Student: The target is the FAD assembly factor SdhE from Ruminobacter, possibly just one domain of it: MKTESQWDSLKWKSRRGMKELDLMLEPYVNDYLPQASDQEFDEYNTFLDCTDLELVRYLLRRQTPVDPLVVKVVNSIIAYHEKILKENIG

The starting binder is a nanobody, numbered sequentially along its chain: QVQLVETGGGLVQAGGSLRLSCAASGRTLSEYFIAWFRQAPGTEREFVALIFWSGGTIYADSVKGRFVISRDNDKNMAYLQMNSLKSEDTAIYYCGALDLLSLLRRGSGNNADYWGQGTQVTVSS

This is the structural model for those sequences.
């Protein structure tokens, strides 16, 4: 139920200009999130308010976020990648 | 930095079993995906098994149904249970630790961020 404008804004916000983050975030935004709920869209948007350094540390499990919403989104992104890697390796 | 040490290798008859262990120190294994690789003389190192943070697993086709990878984060250990061993399983077995980026960047993947020194497994017929 999100508009094209809301999606364009989210995609812009997801592009951090850091290769590590783009590698981890772009597949999730482009391939998973369009099939997810509006709640997941909003939670991901909030997660993007973290700094690039925080996002890298969270996604690589070098630091645990304090905010349970951020924890939820980090786990969702990791689970997505694990699923895709499992389907493609082997 | 994480340090990895493999143990449990040895000589075993075909059809037998061995359990390899990978002990970690310096950092916790819970921060890594853990993989086992093997290398026979004159060959390239090949992927054997991987366990994700979630506990999900991937196996090479050559070992599916015979090998089981596991981890015990409380003991900072990973394991490879090898059953129904064949002569072609003879190799030096390595455990490796890698993160999500290492897997996503993997083109011709026999790389990990950290490796043990390996343990020899020899399967006699």
């Amino acid at each position: 139920m999100k508009t094209e404008s809301q999606w364009d804004s989210l995609k812009w916000k997801s592009r951090r200009g850091m290769k590590e983050l783009d590698l981890m975030l772009e597949p999730y935004v482009n391939d998973y999130l369009p099939q997810a709920s509006d709640q997941e869209f909003d939670e991901y948007n909030t997660f993007l308010d973290c700094t690039d350094l925080e996002l890298v540390r969270y996604l690589l499990r070098r630091q645990t976020p304090v905010d349970p919403l951020v924890v939820k989104v980090v786990n969702s992104i990791i689970a997505y990648h694990e699923k895709i890697l499992k389907e493609n390796i082997g | 930095q994480v340090q990895l040490v493999e143990t449990g290798g040895g000589l075993v008859q075909a059809g037998g079993s061995l359990r390899l262990s990978c002990a970690a120190s310096g950092r916790t294994l819970s921060e890594y995906f853990i993989a086992w690789f093997r290398q026979a003389p004159g060959t390239e190192r090949e992927f054997v098994a991987l366990i994700f943070w979630s506990g999900g697993t991937i196996y090479a086709d050559s070992v599916k149904g015979r090998f089981v990878i596991s981890r015990d984060n409380d003991k900072n250990m990973a394991y490879l249970q090898m059953n129904s061993l064949k002569s072609e399983d003879t190799a030096i077995y390595y455990c490796g630790a890698l993160d999500l980026l290492s897997l996503l960047r993997r083109g011709s993947g026999n790389n990990a961020d950290y490796w043990g020194q390996g343990t020899q497994v020899t399967v006699s017929s």

Where does it sit?

Tutor: On a mostly helical site spanning target residues K19 to M24, L59 to R62 and I78 to G90, where hydrophobic side chains mingle with charged ones. Every structure and outcome here is a computed prediction, with no assay behind it.

Student: What happens with W to F at position 53, in CDR2, plus L to Y at position 101, in CDR3?

Tutor: Predicted affinity increases, making this the baseline. F53 loses target L60 but keeps R61, I78 and a backbone hydrogen bond to E82. Y101 retains target E20 and L23, trading M24 and L60 for K19, a polar edge that may suit tyrosine. Binder S30 and T57 gain backbone hydrogen bonds to target R61 and K86, while binder R105 loses its salt bridge to E20. Neither substitution can be credited alone.

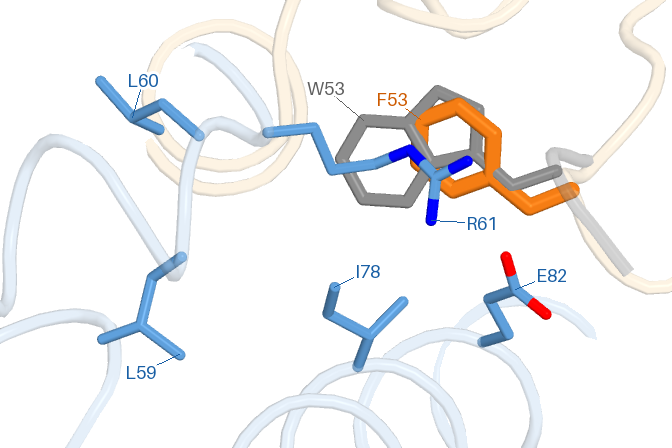
W to F at position 53 near target L60, R61, I78 and E82, with the old side chain gray, the new orange and the target blue. Each close-up shows one of several predicted models, with close polar atoms joined by dashes; the text follows the consensus of the predictions, so the two can differ.

Student: How about F to H at 53, I to F at 58, L to I at 100 and L to W at 104?

Tutor: Computed binding goes down sharply, and no reliable pose emerges. In the baseline, I58 lies against target K86 and I89, L100 against M24 and H81, and L104 against L23, M24, H81 and L85. Tryptophan may crowd that patch, but any of the four could be responsible.

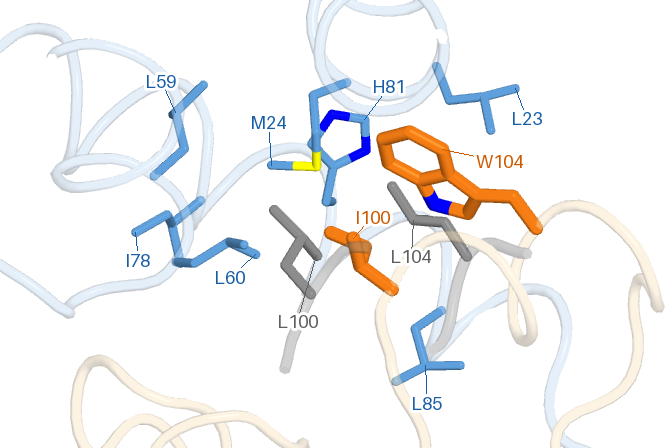
L to W at 104 and L to I at 100, near target L23, M24, H81 and L85.

Student: And Y to D at 101 alone?

Tutor: It underperforms badly in silico, with no dependable placement. Aspartate probably forfeits the ring's packing against target K19, E20 and L23 while bringing negative charge near E20.

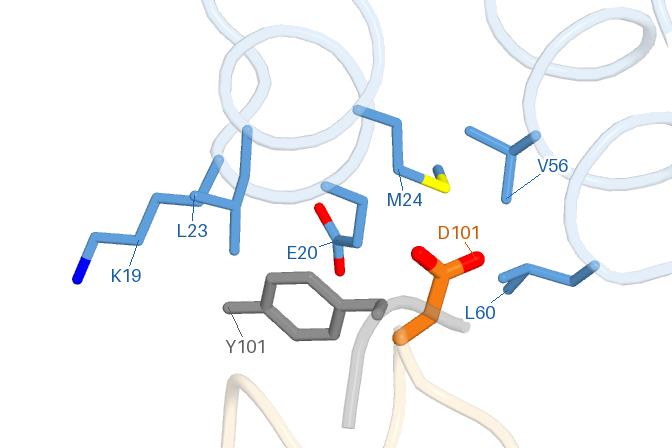
Y to D at 101, overlaid on the baseline pose near target K19, E20 and L23.

Student: What about S to Y at 30 and F to P at 33, both in CDR1, with F to L at 53 and L to R at 100?

Tutor: Predicted affinity decreases steeply, and the pose is uncertain. The original residues touch target R61, E82, I78, M24 and H81. Proline might distort the loop, or arginine might bury a charge against M24, but the effects cannot be separated.

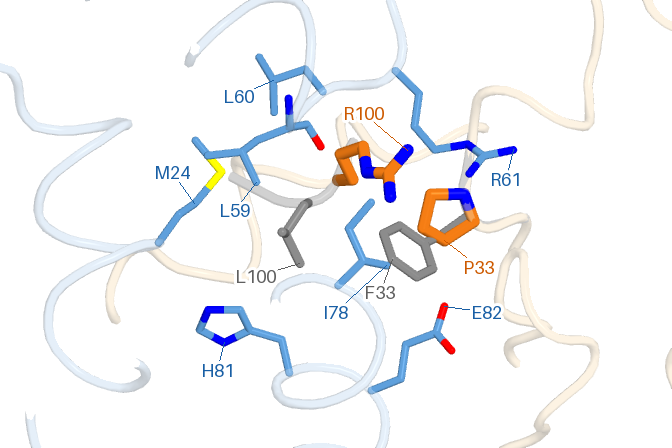
L to R at 100 and F to P at 33, overlaid on the baseline pose near target M24, H81 and E82.

Student: Y to R at 32 with Y to H at 101?

Tutor: The modelled interface deteriorates severely, leaving no trustworthy pose. Binder Y32 rests on target R62, which could repel an arginine, and histidine offers less surface than tyrosine for K19, E20 and L23. Either could matter.

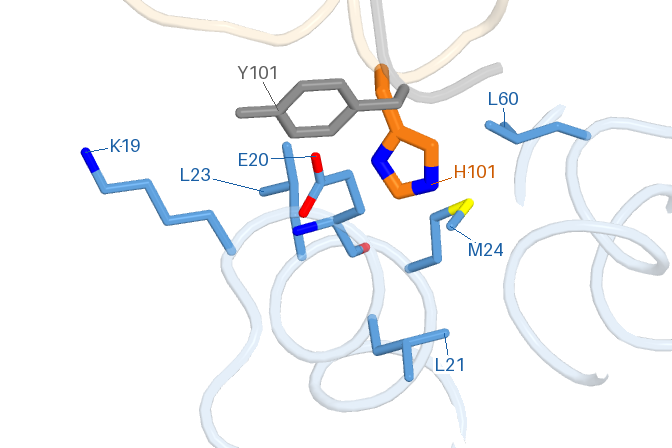
Y to H at 101, overlaid on the baseline pose near target K19, E20 and L23.

Student: Take S to H at 54, I to W at 58, Y to E at 101 and L to T at 104.

Tutor: Computed binding goes far down, without a convincing pose. The variant replaces a serine hydrogen-bonded to target E82 and three packing residues. An acid near target E20 echoes the aspartate result, though it is only one suspect.

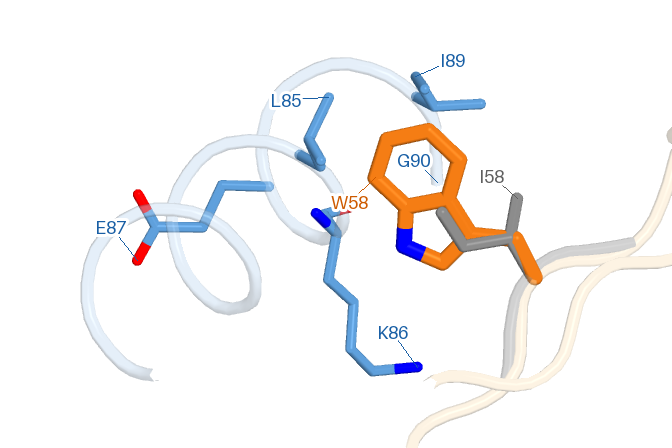
I to W at 58, overlaid on the baseline pose near target K86 and I89.

Student: What does F to R at 53 do?

Tutor: It underperforms by a wide margin in silico. Arginine still touches target R61, but puts like charges together and loses I78 and the backbone bond to E82. Binder S30 also loses its bond to R61, and F52 leaves target L85. Repulsion is a likely cause.

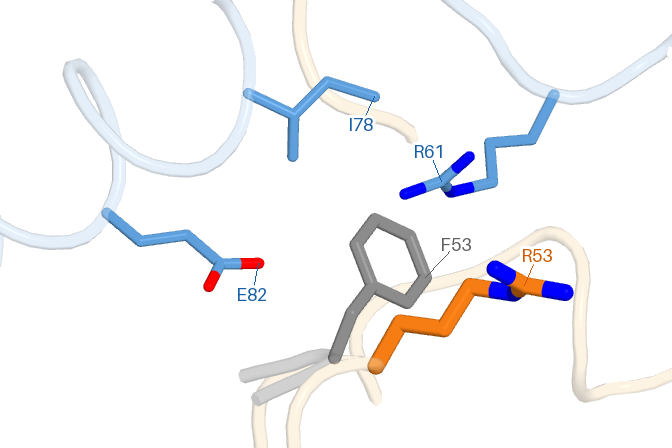
F to R at 53, near target R61, I78 and E82.

Student: And G to P at 109, in CDR3?

Tutor: The modelled interface improves, so this becomes the baseline. Glycine has no lasting contact, whereas proline packs against target I89, and binder F53 adds packing on E82. Proline supplies nonpolar surface and may also stiffen the loop.

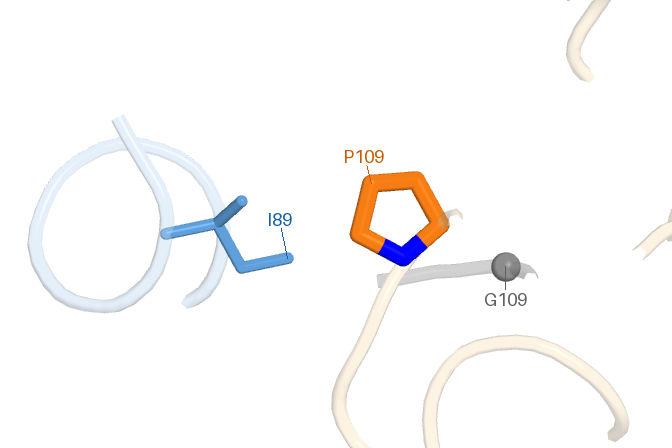
G to P at 109, beside target I89.

Student: T to Q at 57?

Tutor: Predicted affinity holds about level, so T57 stays. Both residues only graze target K86, suggesting this side chain matters little.

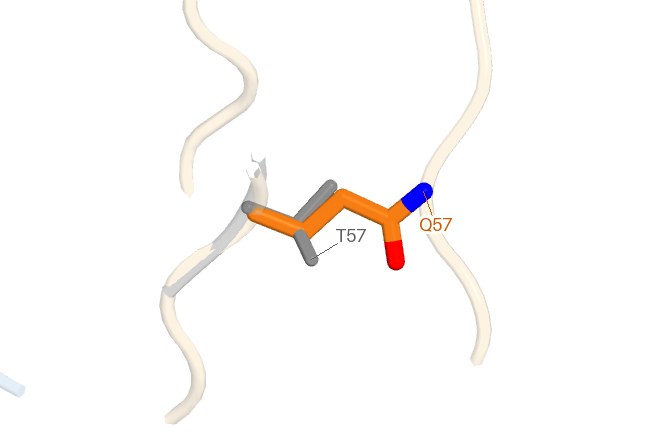
T to Q at 57, with no target residue close enough to draw.

Student: What about F to Y at 33?

Tutor: Computed binding is essentially unchanged, and F33 remains. Tyrosine keeps the packing on target E82 and adds a hydrogen bond to it, but binder F53 loses target I78. The two may cancel.

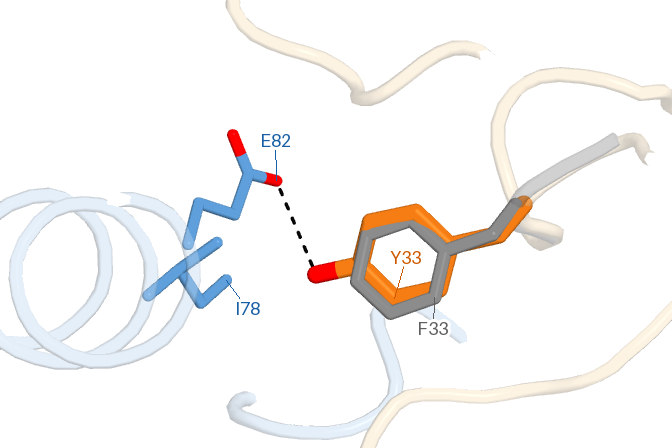
F to Y at 33, near target I78 and E82.

Student: F to K at 53?

Tutor: Predicted affinity decreases greatly. Like arginine, lysine places positive charge beside target R61 and gives up I78 and E82, and binder S30 again loses its bond. This spot seems to reject cations.

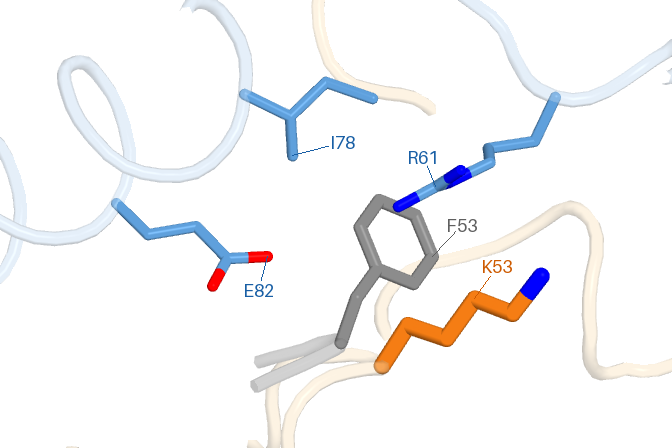
F to K at 53, near target R61, I78 and E82.

Student: Consider T to P at 28, G to S at 56, L to I at 98 and S to T at 108.

Tutor: The variant outperforms the baseline in silico and replaces it, carrying all four forward. Where glycine only brushes target K86, S56 forms a hydrogen bond. Positions 28 and 98 make no persistent contact either way, and 108 still just skims target I89. The new bond is a plausible explanation, but it is not isolated.

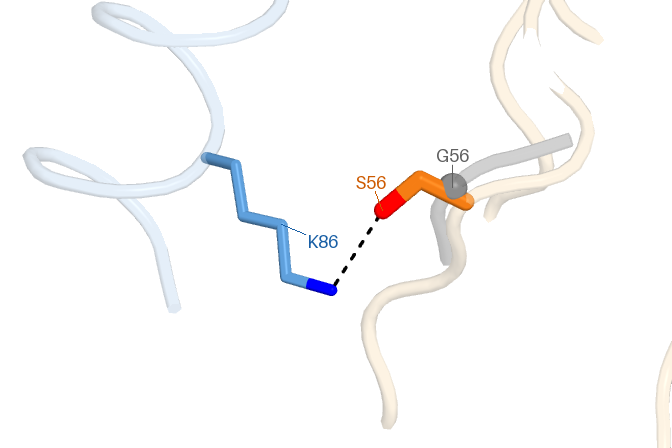
G to S at 56, beside target K86.

Student: D to N at 99, in CDR3?

Tutor: The two perform about equally in silico, so D99 is kept. Asparagine exchanges a salt bridge with target R62 for packing on L60, suggesting the charge is dispensable.

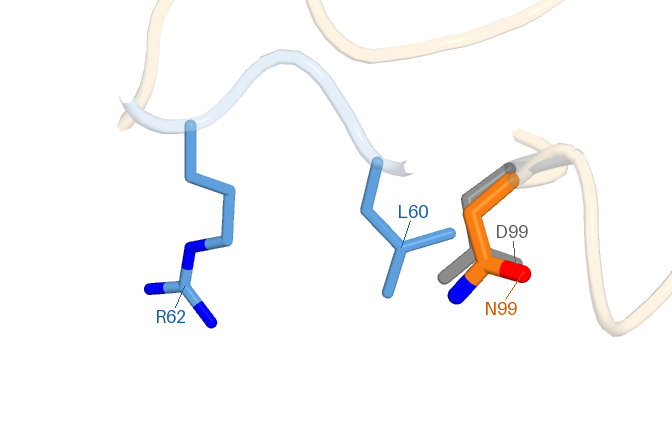
D to N at 99, near target L60 and R62.

Student: L to V at 100 with L to N at 104?

Tutor: The modelled interface deteriorates drastically. V100 keeps target M24 but loses H81, and N104 scarcely reaches L23, abandoning M24, H81 and L85. Binder T57 and D99 also lose their links to K86 and R62. Together, the shorter and the more polar side chain probably leave the hydrophobic patch poorly covered.

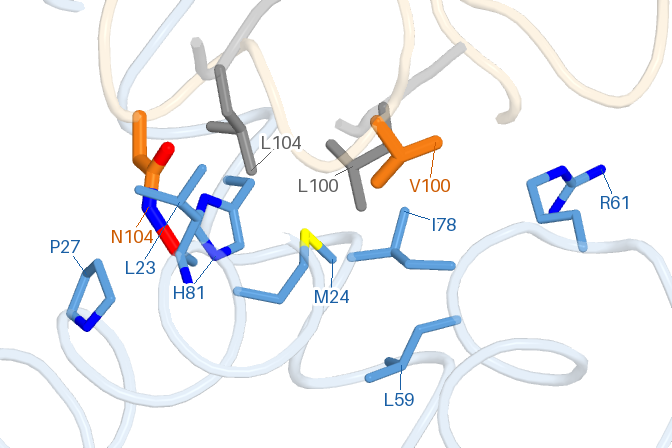
L to V at 100 and L to N at 104, near target L23, M24 and H81.

Student: And L to V at 103?

Tutor: Computed binding goes down, so leucine stays. Valine still meets target L85, though binder T57 loses its backbone bond to K86. Shorter reach may matter, but the contacts do not settle it.

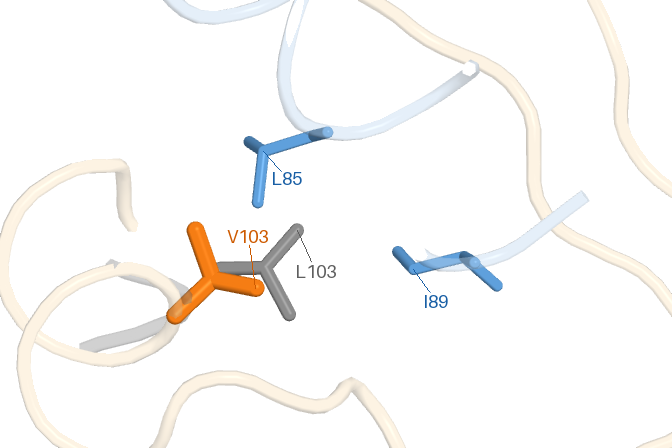
L to V at 103, near target L85 and I89.

Student: T to S at 108?

Tutor: Predicted affinity is much the same, and T108 stays. Both barely reach target I89, so this position probably contributed little to the earlier joint gain.

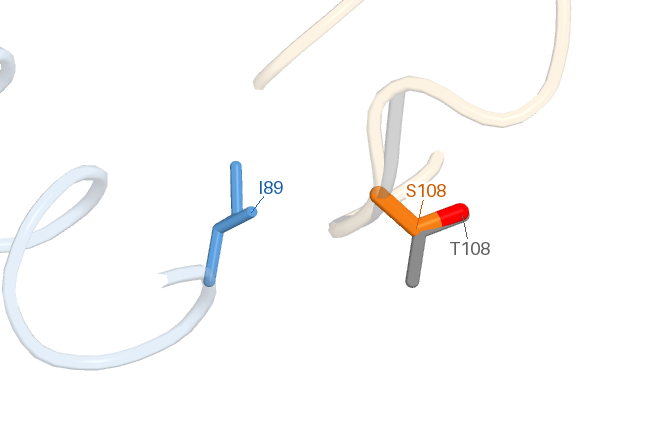
T to S at 108, beside target I89.

Student: Which design is best overall?

Tutor: The one carrying P28, F53, S56, I98, Y101, T108 and P109, which far outperforms the start in silico and has a confidently modelled interface: QVQLVETGGGLVQAGGSLRLSCAASGRPLSEYFIAWFRQAPGTEREFVALIFFSGSTIYADSVKGRFVISRDNDKNMAYLQMNSLKSEDTAIYYCGAIDLYSLLRRGTPNNADYWGQGTQVTVSS

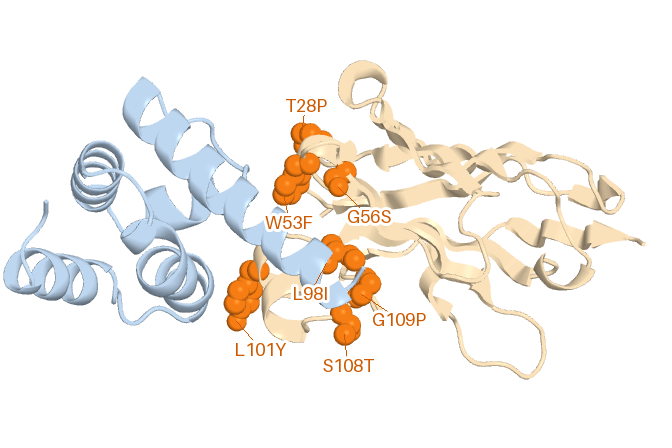
The final complex, with the target pale blue, the binder pale orange and side chains that differ from the start as orange spheres.

Student: What does this target want from a binder?

Tutor: The predictions favor leucines at binder positions 100, 103 and 104, covering target L23, M24, H81 and L85. They favor uncharged aromatics on either side: F53 against target R61, I78 and E82, and Y101 against K19, E20 and L23. Small hydroxyl residues at 54 and 56 hydrogen-bond to target E82 and K86, while I58 and P109 cover I89. Positions 33, 57, 99 and 108 tolerate the modest changes tried. The predictions argue against positive charge at 53, negative charge at 101, and shortening the CDR3 leucines or making them polar.